# Mutating a nanobody against a DUF1775 domain protein

The target is a DUF1775 domain-containing protein from Pseudomonadota: MKKCFTLLALMGATAAQAHVTLDPSTATAGAYQKLAFRVGHGCDGKATTGLTVTLPDGATHAKPMPKPGWKIAVTDSGALHEISWRGGSLPDAYFDEFVVQVKLSGEPGKLYFRVVQECGKVSVAWDEIAGEKMKAPAPVLDVLPAPAGAQAHAH

The starting binder is a nanobody (VHH): QVQLVESGGGLVQAGGSLRLSCAASGFTSDFSVIHWYRQAPGKEREWVAAINYYIGRPHYADSVKGRFTISRDNAKNTVYLQMNSLKPEDTAVYYCNVEEPTETVTTDDYWGQGTQVTVSA

Modelled complex:
Amino acid sequence: MKKCFTLLALMGATAAQAHVTLDPSTATAGAYQKLAFRVGHGCDGKATTGLTVTLPDGATHAKPMPKPGWKIAVTDSGALHEISWRGGSLPDAYFDEFVVQVKLSGEPGKLYFRVVQECGKVSVAWDEIAGEKMKAPAPVLDVLPAPAGAQAHAH
Amino acid sequence: QVQLVESGGGLVQAGGSLRLSCAASGFTSDFSVIHWYRQAPGKEREWVAAINYYIGRPHYADSVKGRFTISRDNAKNTVYLQMNSLKPEDTAVYYCNVEEPTETVTTDDYWGQGTQVTVSA
């Protein structure tokens, strides 16, 4: 049995999944980048009360945007780099964005941001990476190479 | 005040299992993270695993992933490290650590006294 079966039991009532998604979906290597983690639904109709994002190695210097009604902390210890928003309430009927600025490394490629969404005492992990039947995929950022010689060709 | 007491260390043969406990109380932050570190003789301290106390999300170093499991029992104020498939390379003093990040990214670190794990060949 996939562990996502247990985490996605709340989705048994519909064919649609309430994904946590990322805006933008692409960015340029080496840039400071604003990332918005979009939450469009609660957990099985319950309000979202927490969101925790684990940063991949290619995204550093995280600086979250202030968000009224939420406590925000950055954890940077050992190999663990996370941003947590907790103590708020986002009703299932609404969407919202949880915003952070990061510095992207110079390496192109896909970055996966593993997310835990809390709805009171229950939670959903959006942490699946690669696979044909992802039910709770991690938000992904496609980091593109910086343009080679763009403005430098004019220099 | 944060208080940390590790237990459960001992001597075990390679391939065996141990469960470490960290009795941990006095957290004041909604963002408390419990870590396990280890230090072998003559080596620098190495991060092993972590768990967000309220969320319960585990994280592991690559060297222990798939063999170790971190978990919590908040009713008992205890964090566990289940260590399976132990190797002689896992021999170390294991330390429990609490990180309390604040809303301003200021953290306080609190350390236990450690528990010895010895894995014989």

The site spans several target strands and a loop from Asp76 to Leu80. The binder's CDR1 lies against target Lys71 and Arg86, CDR2 against Glu82 and Val116, and CDR3 against Val74 and Ser77. Numbering is sequential along each chain, rather than by an antibody scheme.

Every structure and outcome here is computed, and none is measured. Each round mutates the binder and compares it with the current lead, initially the starting design.

## Round 1: Asn52 to Met

Asn52, in CDR2, hydrogen-bonds to target Glu82. Methionine brings a large predicted loss, with no reliable pose. Its side chain cannot donate that hydrogen bond, which may explain the result.

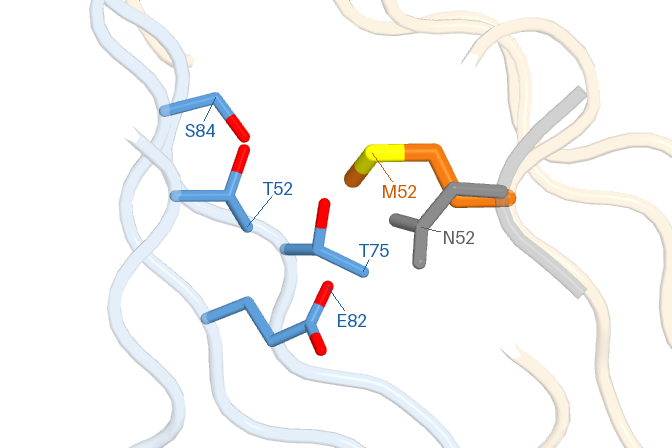
Asn52 to Met near target Thr52, Glu82 and Ser84, with the old side chain gray, the new one orange and target residues blue. The close-ups each come from a single predicted structure, whose polar contacts are dashed; the text follows the consensus of the predictions, so the two can differ.

## Round 2: Arg57 to Ser

Arg57, in CDR2, rests on target Val116 and Arg114, despite sharing the latter's charge. The mutant ranks lower. Serine only grazes Val116, and binder Asn52 loses its hydrogen bond. Lost packing probably outweighs any relief from repulsion.

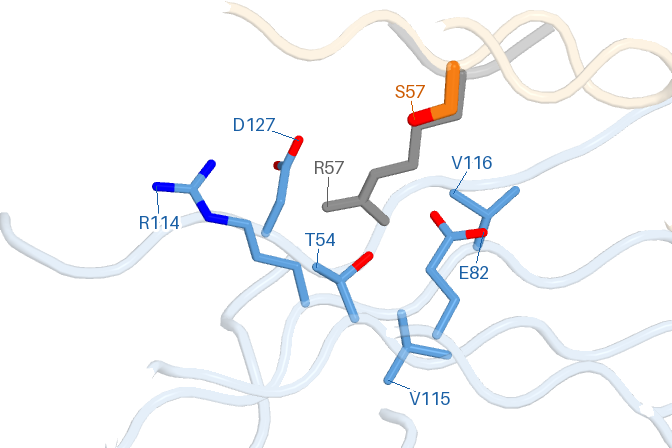
Arg57 to Ser near target Arg114 and Val116.

## Round 3: Phe31 to His and His35 to Asn

In CDR1, Phe31 covers target Lys71, Ile72, Ala73, Ser84 and Arg86, while His35 brushes Ser77. Predicted affinity is far lower, and the pose is uncertain. A smaller, polar ring may cover this patch poorly, but either mutation could be responsible.

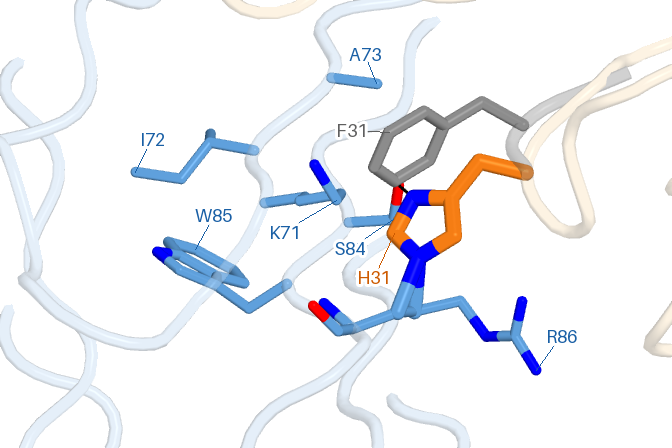
Phe31 to His near target Lys71, Ala73 and Arg86.

## Round 4: Asp30 to Glu and Arg57 to Phe

Asp30, in CDR1, forms a salt bridge with target Lys71 and a backbone hydrogen bond to Arg86. Arg57 lies against target Arg114 and Val116. The pair gives a predicted gain and becomes the current lead.

The longer Glu30 keeps its bonds and adds a salt bridge to target Arg86. Phe57 covers target Val116 without a repelling charge. Both plausibly help, though their shares are unknown.

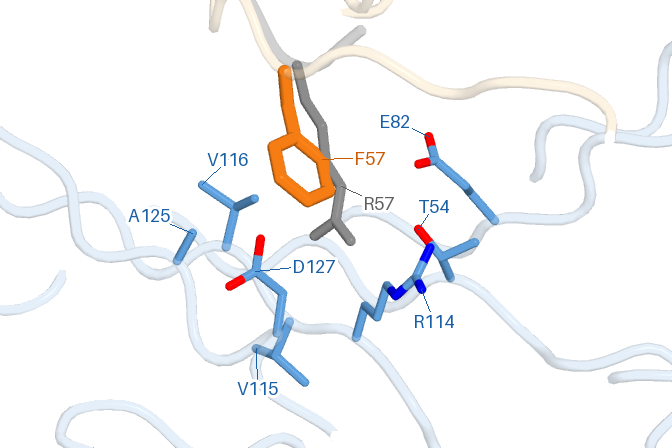
Arg57 to Phe near target Arg114 and Val116.

## Round 5: Phe31 to Trp and Glu103 to Arg

Phe31 and CDR3's Glu103 both touch target Lys71. This variant ranks far lower and has no dependable pose. Tryptophan may be too bulky, or arginine may repel the lysine.

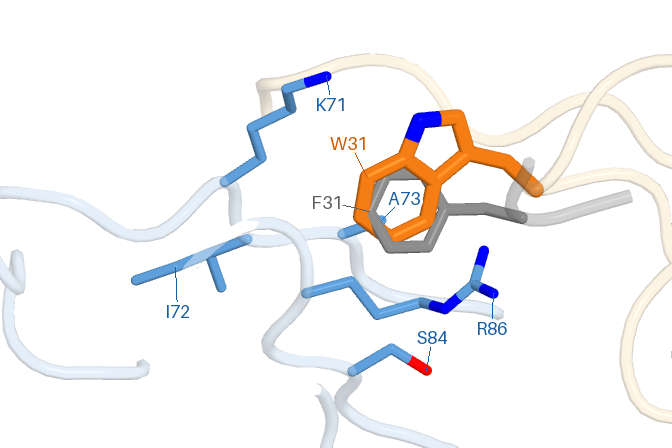
Phe31 to Trp near target Lys71, Ala73 and Arg86.

## Round 6: Asn52 to Leu and Ile55 to Val

Asn52 bonds to target Glu82, and its CDR2 neighbor Ile55 contacts target Val116 and Glu118. Predicted affinity is lower. Leu52 trades the hydrogen bond for contact with target Thr52, and the shorter Val55 loses Val116. Either change could be costly.

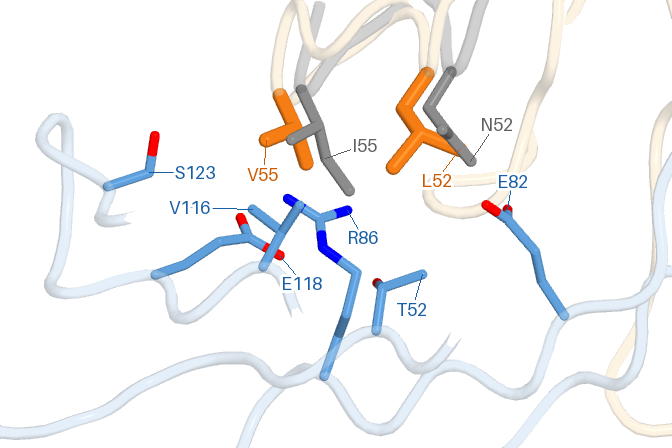
Asn52 to Leu and Ile55 to Val near target Thr52, Glu82, Val116 and Glu118.

## Round 7: His35 to Phe and Ile55 to Lys

His35 now rests on target Leu80, and Ile55 on Val116 and Glu118. The predicted loss is large, and no trustworthy pose emerges. Lysine may place a charge against nonpolar surface, or phenylalanine may crowd the interface.

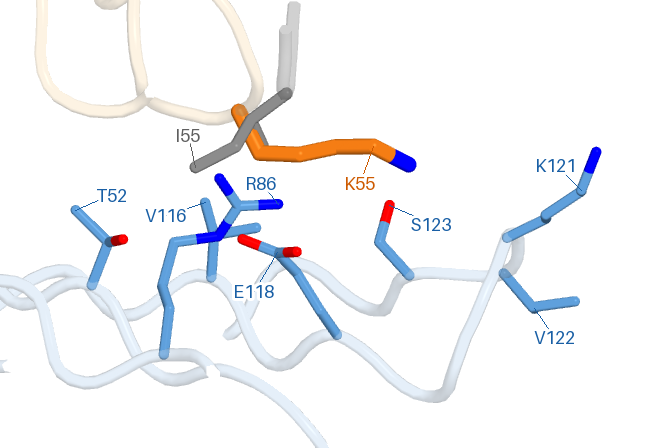
Ile55 to Lys near target Val116 and Glu118.

## Round 8: Thr104 to Asp and Asp109 to Asn

In CDR3, Thr104 skims target Ile72, and Asp109 has no persistent contact. The variant ranks higher, and both mutations are kept. Asp104 makes no lasting contact, Asn109 brushes target Ser77, and binder Val105 regains contact with Val74. The loop may sit better, but these contacts do not clearly explain the gain.

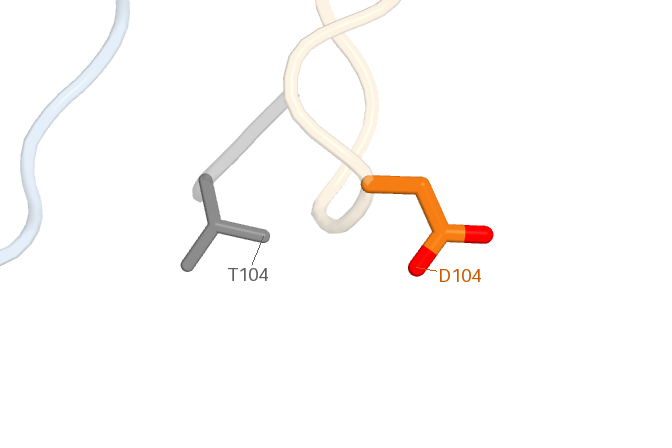
Thr104 to Asp, with the old binder laid onto the new pose and no target residue close enough to draw.

## Round 9: Asn52 to Arg

Asn52 still hydrogen-bonds to target Glu82. Arginine gives a predicted loss, although it forms a salt bridge with Glu82, bonds to target Thr75 and Ser84, and touches Thr52. Confining a long, charged side chain may cost more than these contacts return.

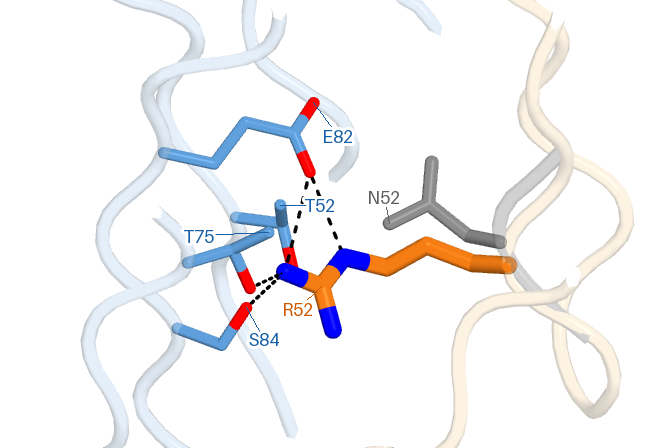
Asn52 to Arg near target Thr52, Thr75, Glu82 and Ser84.

## Round 10: Phe31 to Lys and Ile55 to Pro

Phe31 lies between target Lys71 and Arg86, and Ile55 touches target Thr52, Val116 and Glu118. Predicted affinity is much lower, with no settled pose. Lysine would face positive charges, and proline could distort CDR2.

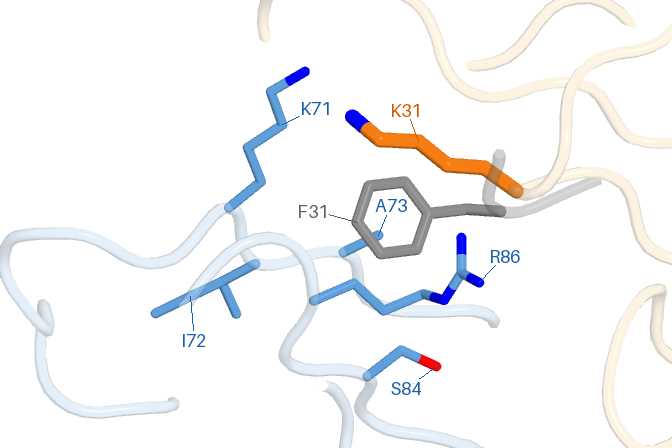
Phe31 to Lys near target Lys71 and Arg86, with the variant laid onto the earlier design's pose.

## Round 11: Ala50 to Phe and Val105 to Phe

Ala50, in CDR2, grazes target Leu80, while Val105, in CDR3, meets target Val74. The design ranks far lower and cannot be placed confidently. One or both rings may lack room.

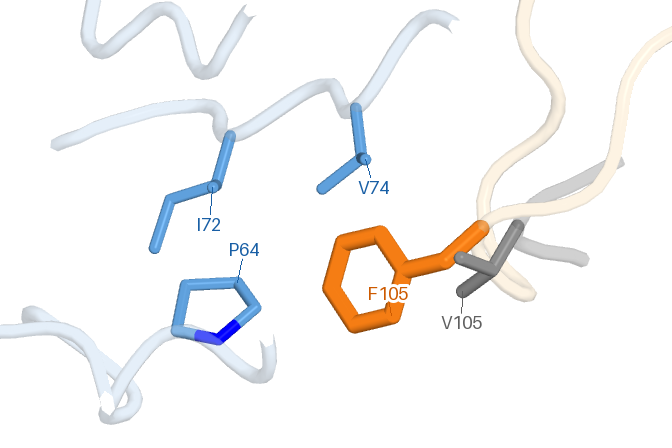
Val105 to Phe near target Ile72 and Val74.

## Round 12: Phe57 to Tyr

Phe57 now lies against target Arg114 and Val116. Predicted affinity is higher, so tyrosine joins the current lead. The ring still covers Val116, and its hydroxyl hydrogen-bonds to target Asp127. With only that hydroxyl added, the new bond is the likely cause.

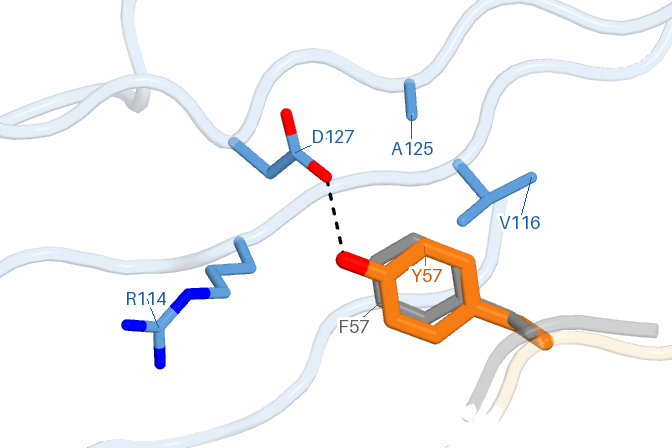
Phe57 to Tyr near target Arg114, Val116 and Asp127.

## Round 13: Val105 to Gly and Thr107 to Ser

In CDR3, Val105 contacts target Val74, which Thr107 only brushes. The result is a predicted gain, and both mutations carry forward. Gly105 has no stable contact, Ser107 skims target Val74 through Ser77, and binder Pro101 now rests on Val74. Smaller residues may let the loop settle differently.

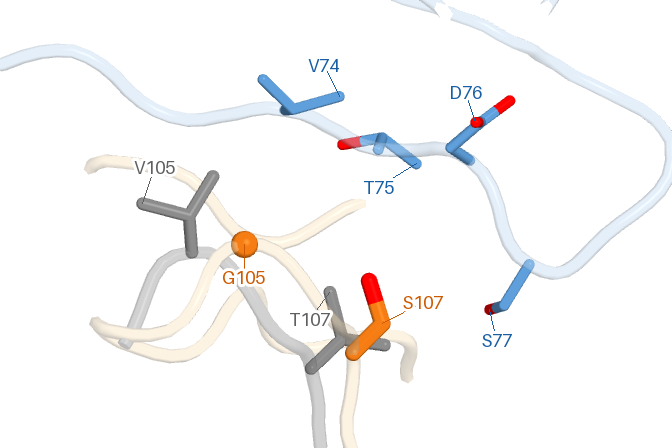
Val105 to Gly and Thr107 to Ser near target Val74 through Ser77.

## Round 14: Phe31 to Ile

Phe31 covers target Lys71, Ala73, Ser84 and Arg86. The mutant ranks far lower. Ile31 holds no lasting contact, binder Glu30 loses target Arg86, and binder Pro101 loses Val74. Hydrophobicity alone seems insufficient; the flat phenyl ring probably anchors this region.

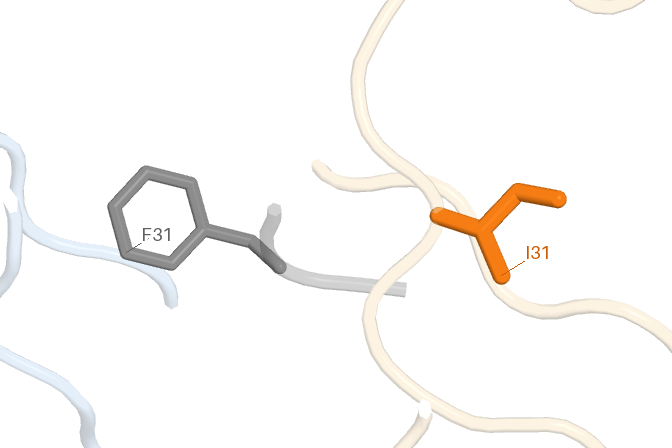
Phe31 to Ile, with the old binder laid onto the new pose and no target residue close enough to draw.

## Round 15: Asn52 to Ser and Pro101 to Arg

Asn52 bonds to target Glu82, and CDR3's Pro101 sits on target Ala73 and Val74. A large predicted loss follows. Ser52 makes no consistent contact, Arg101 shifts to target Val74 and Thr75, and binder Val33 and Glu99 lose Thr75. Serine may be too short, or the loop may need proline's rigidity.

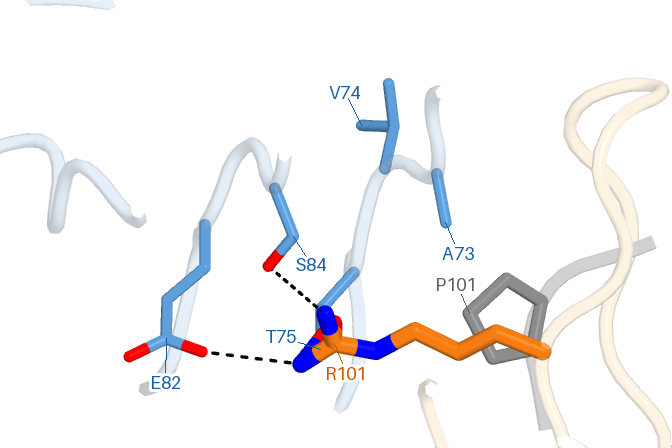
Pro101 to Arg near target Ala73, Val74 and Thr75.

## Round 16: Ile55 to Leu

Ile55 contacts target Thr52, Val116 and Glu118. Predicted affinity is lower with leucine, though it touches the same residues. Despite gains elsewhere, binder Tyr54 loses target Arg86 and Glu118, and binder Pro101 loses Val74. The different branching may shift the pose.

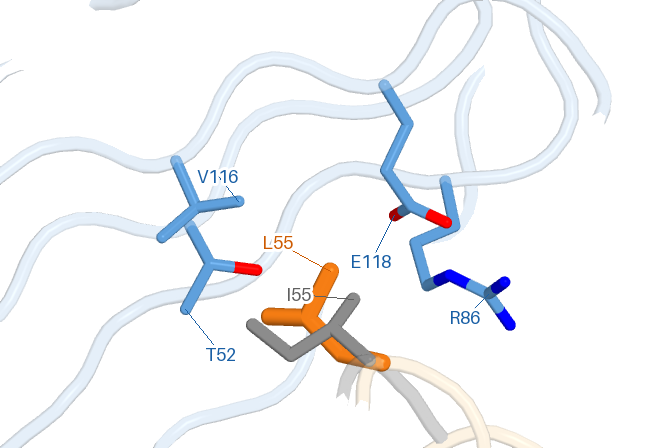
Ile55 to Leu near target Thr52, Val116 and Glu118.

## Round 17: Val33 to Ile and Ser107 to His

Val33, in CDR1, rests on target Thr75, and Ser107 skims target Val74 through Ser77. The variant ranks lower. Ile33 adds target Leu80, and His107 bonds to Val74's backbone, but binder Glu99 loses a backbone bond to Ser77 and binder Pro101 loses Val74. The added bulk may displace CDR3.

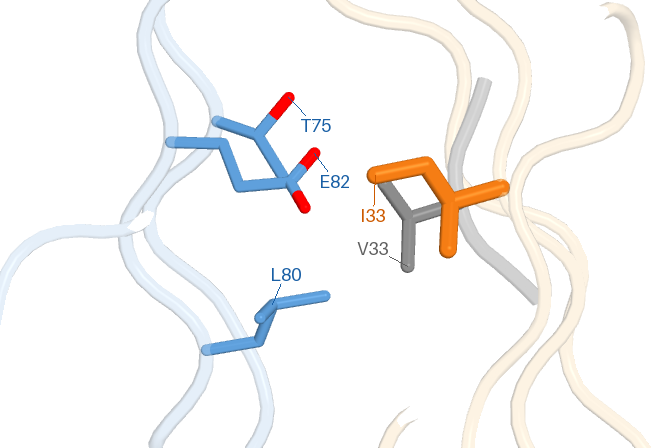
Val33 to Ile near target Thr75 and Leu80.

## Round 18: Val33 to Thr and Glu99 to Pro

Val33 and CDR3's Glu99 both touch target Thr75. Glu99 also hydrogen-bonds to target Ser77 and the backbone of Asp76 and Ser77. Predicted affinity is far lower. Thr33 only grazes target Leu80 and Glu82, and Pro99 makes no stable contact. Losing the glutamate's bonds is a plausible cause, though threonine may contribute.

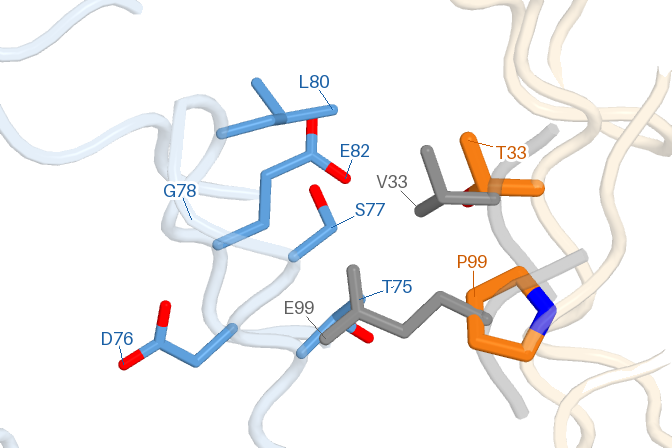
Val33 to Thr and Glu99 to Pro near target Thr75, Asp76, Ser77 and Leu80.

## The best design

The lead from round 13 is best overall: QVQLVESGGGLVQAGGSLRLSCAASGFTSEFSVIHWYRQAPGKEREWVAAINYYIGYPHYADSVKGRFTISRDNAKNTVYLQMNSLKPEDTAVYYCNVEEPTEDGTSDNYWGQGTQVTVSA

It carries Glu30, Tyr57, Asp104, Gly105, Ser107 and Asn109, the last hydrogen-bonding to target Ser77 in this model. It ranks far higher than the start and has a confidently predicted interface.

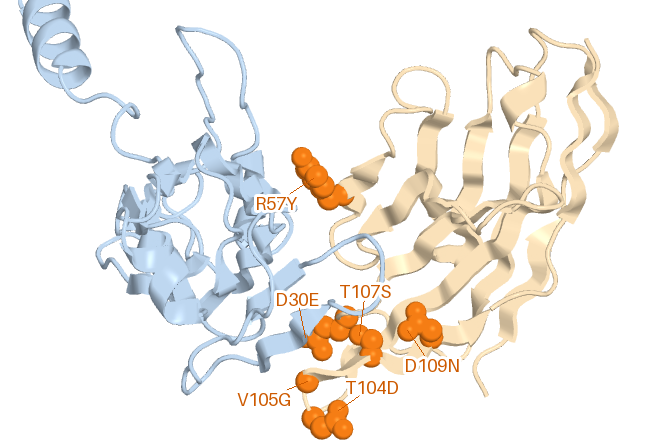
The final complex, with the target pale blue, the binder pale orange and side chains that differ from the start as orange spheres.

## What this target wants

In CDR1, the predictions favor an acidic residue at binder position 30, facing target Lys71, and phenylalanine at 31, spread between target Lys71 and Arg86. In CDR2, they favor compact, polar Asn52 bonded to target Glu82, branched Ile55 on Val116, and Tyr57 covering Val116 while bonding to Asp127.

In CDR3, the favored design has Glu99 bonded to the target loop at Ser77, Pro101 on target Ala73 and Val74, and small residues at 105 and 107. This evidence is less direct, because these positions were mutated only in pairs.

The predictions argue against replacing binder Phe31, Asn52 or Ile55, shrinking residue 57 to serine, and probably adding bulk near target Val74 and Leu80. Preserving the existing fit appears to matter more than adding contacts.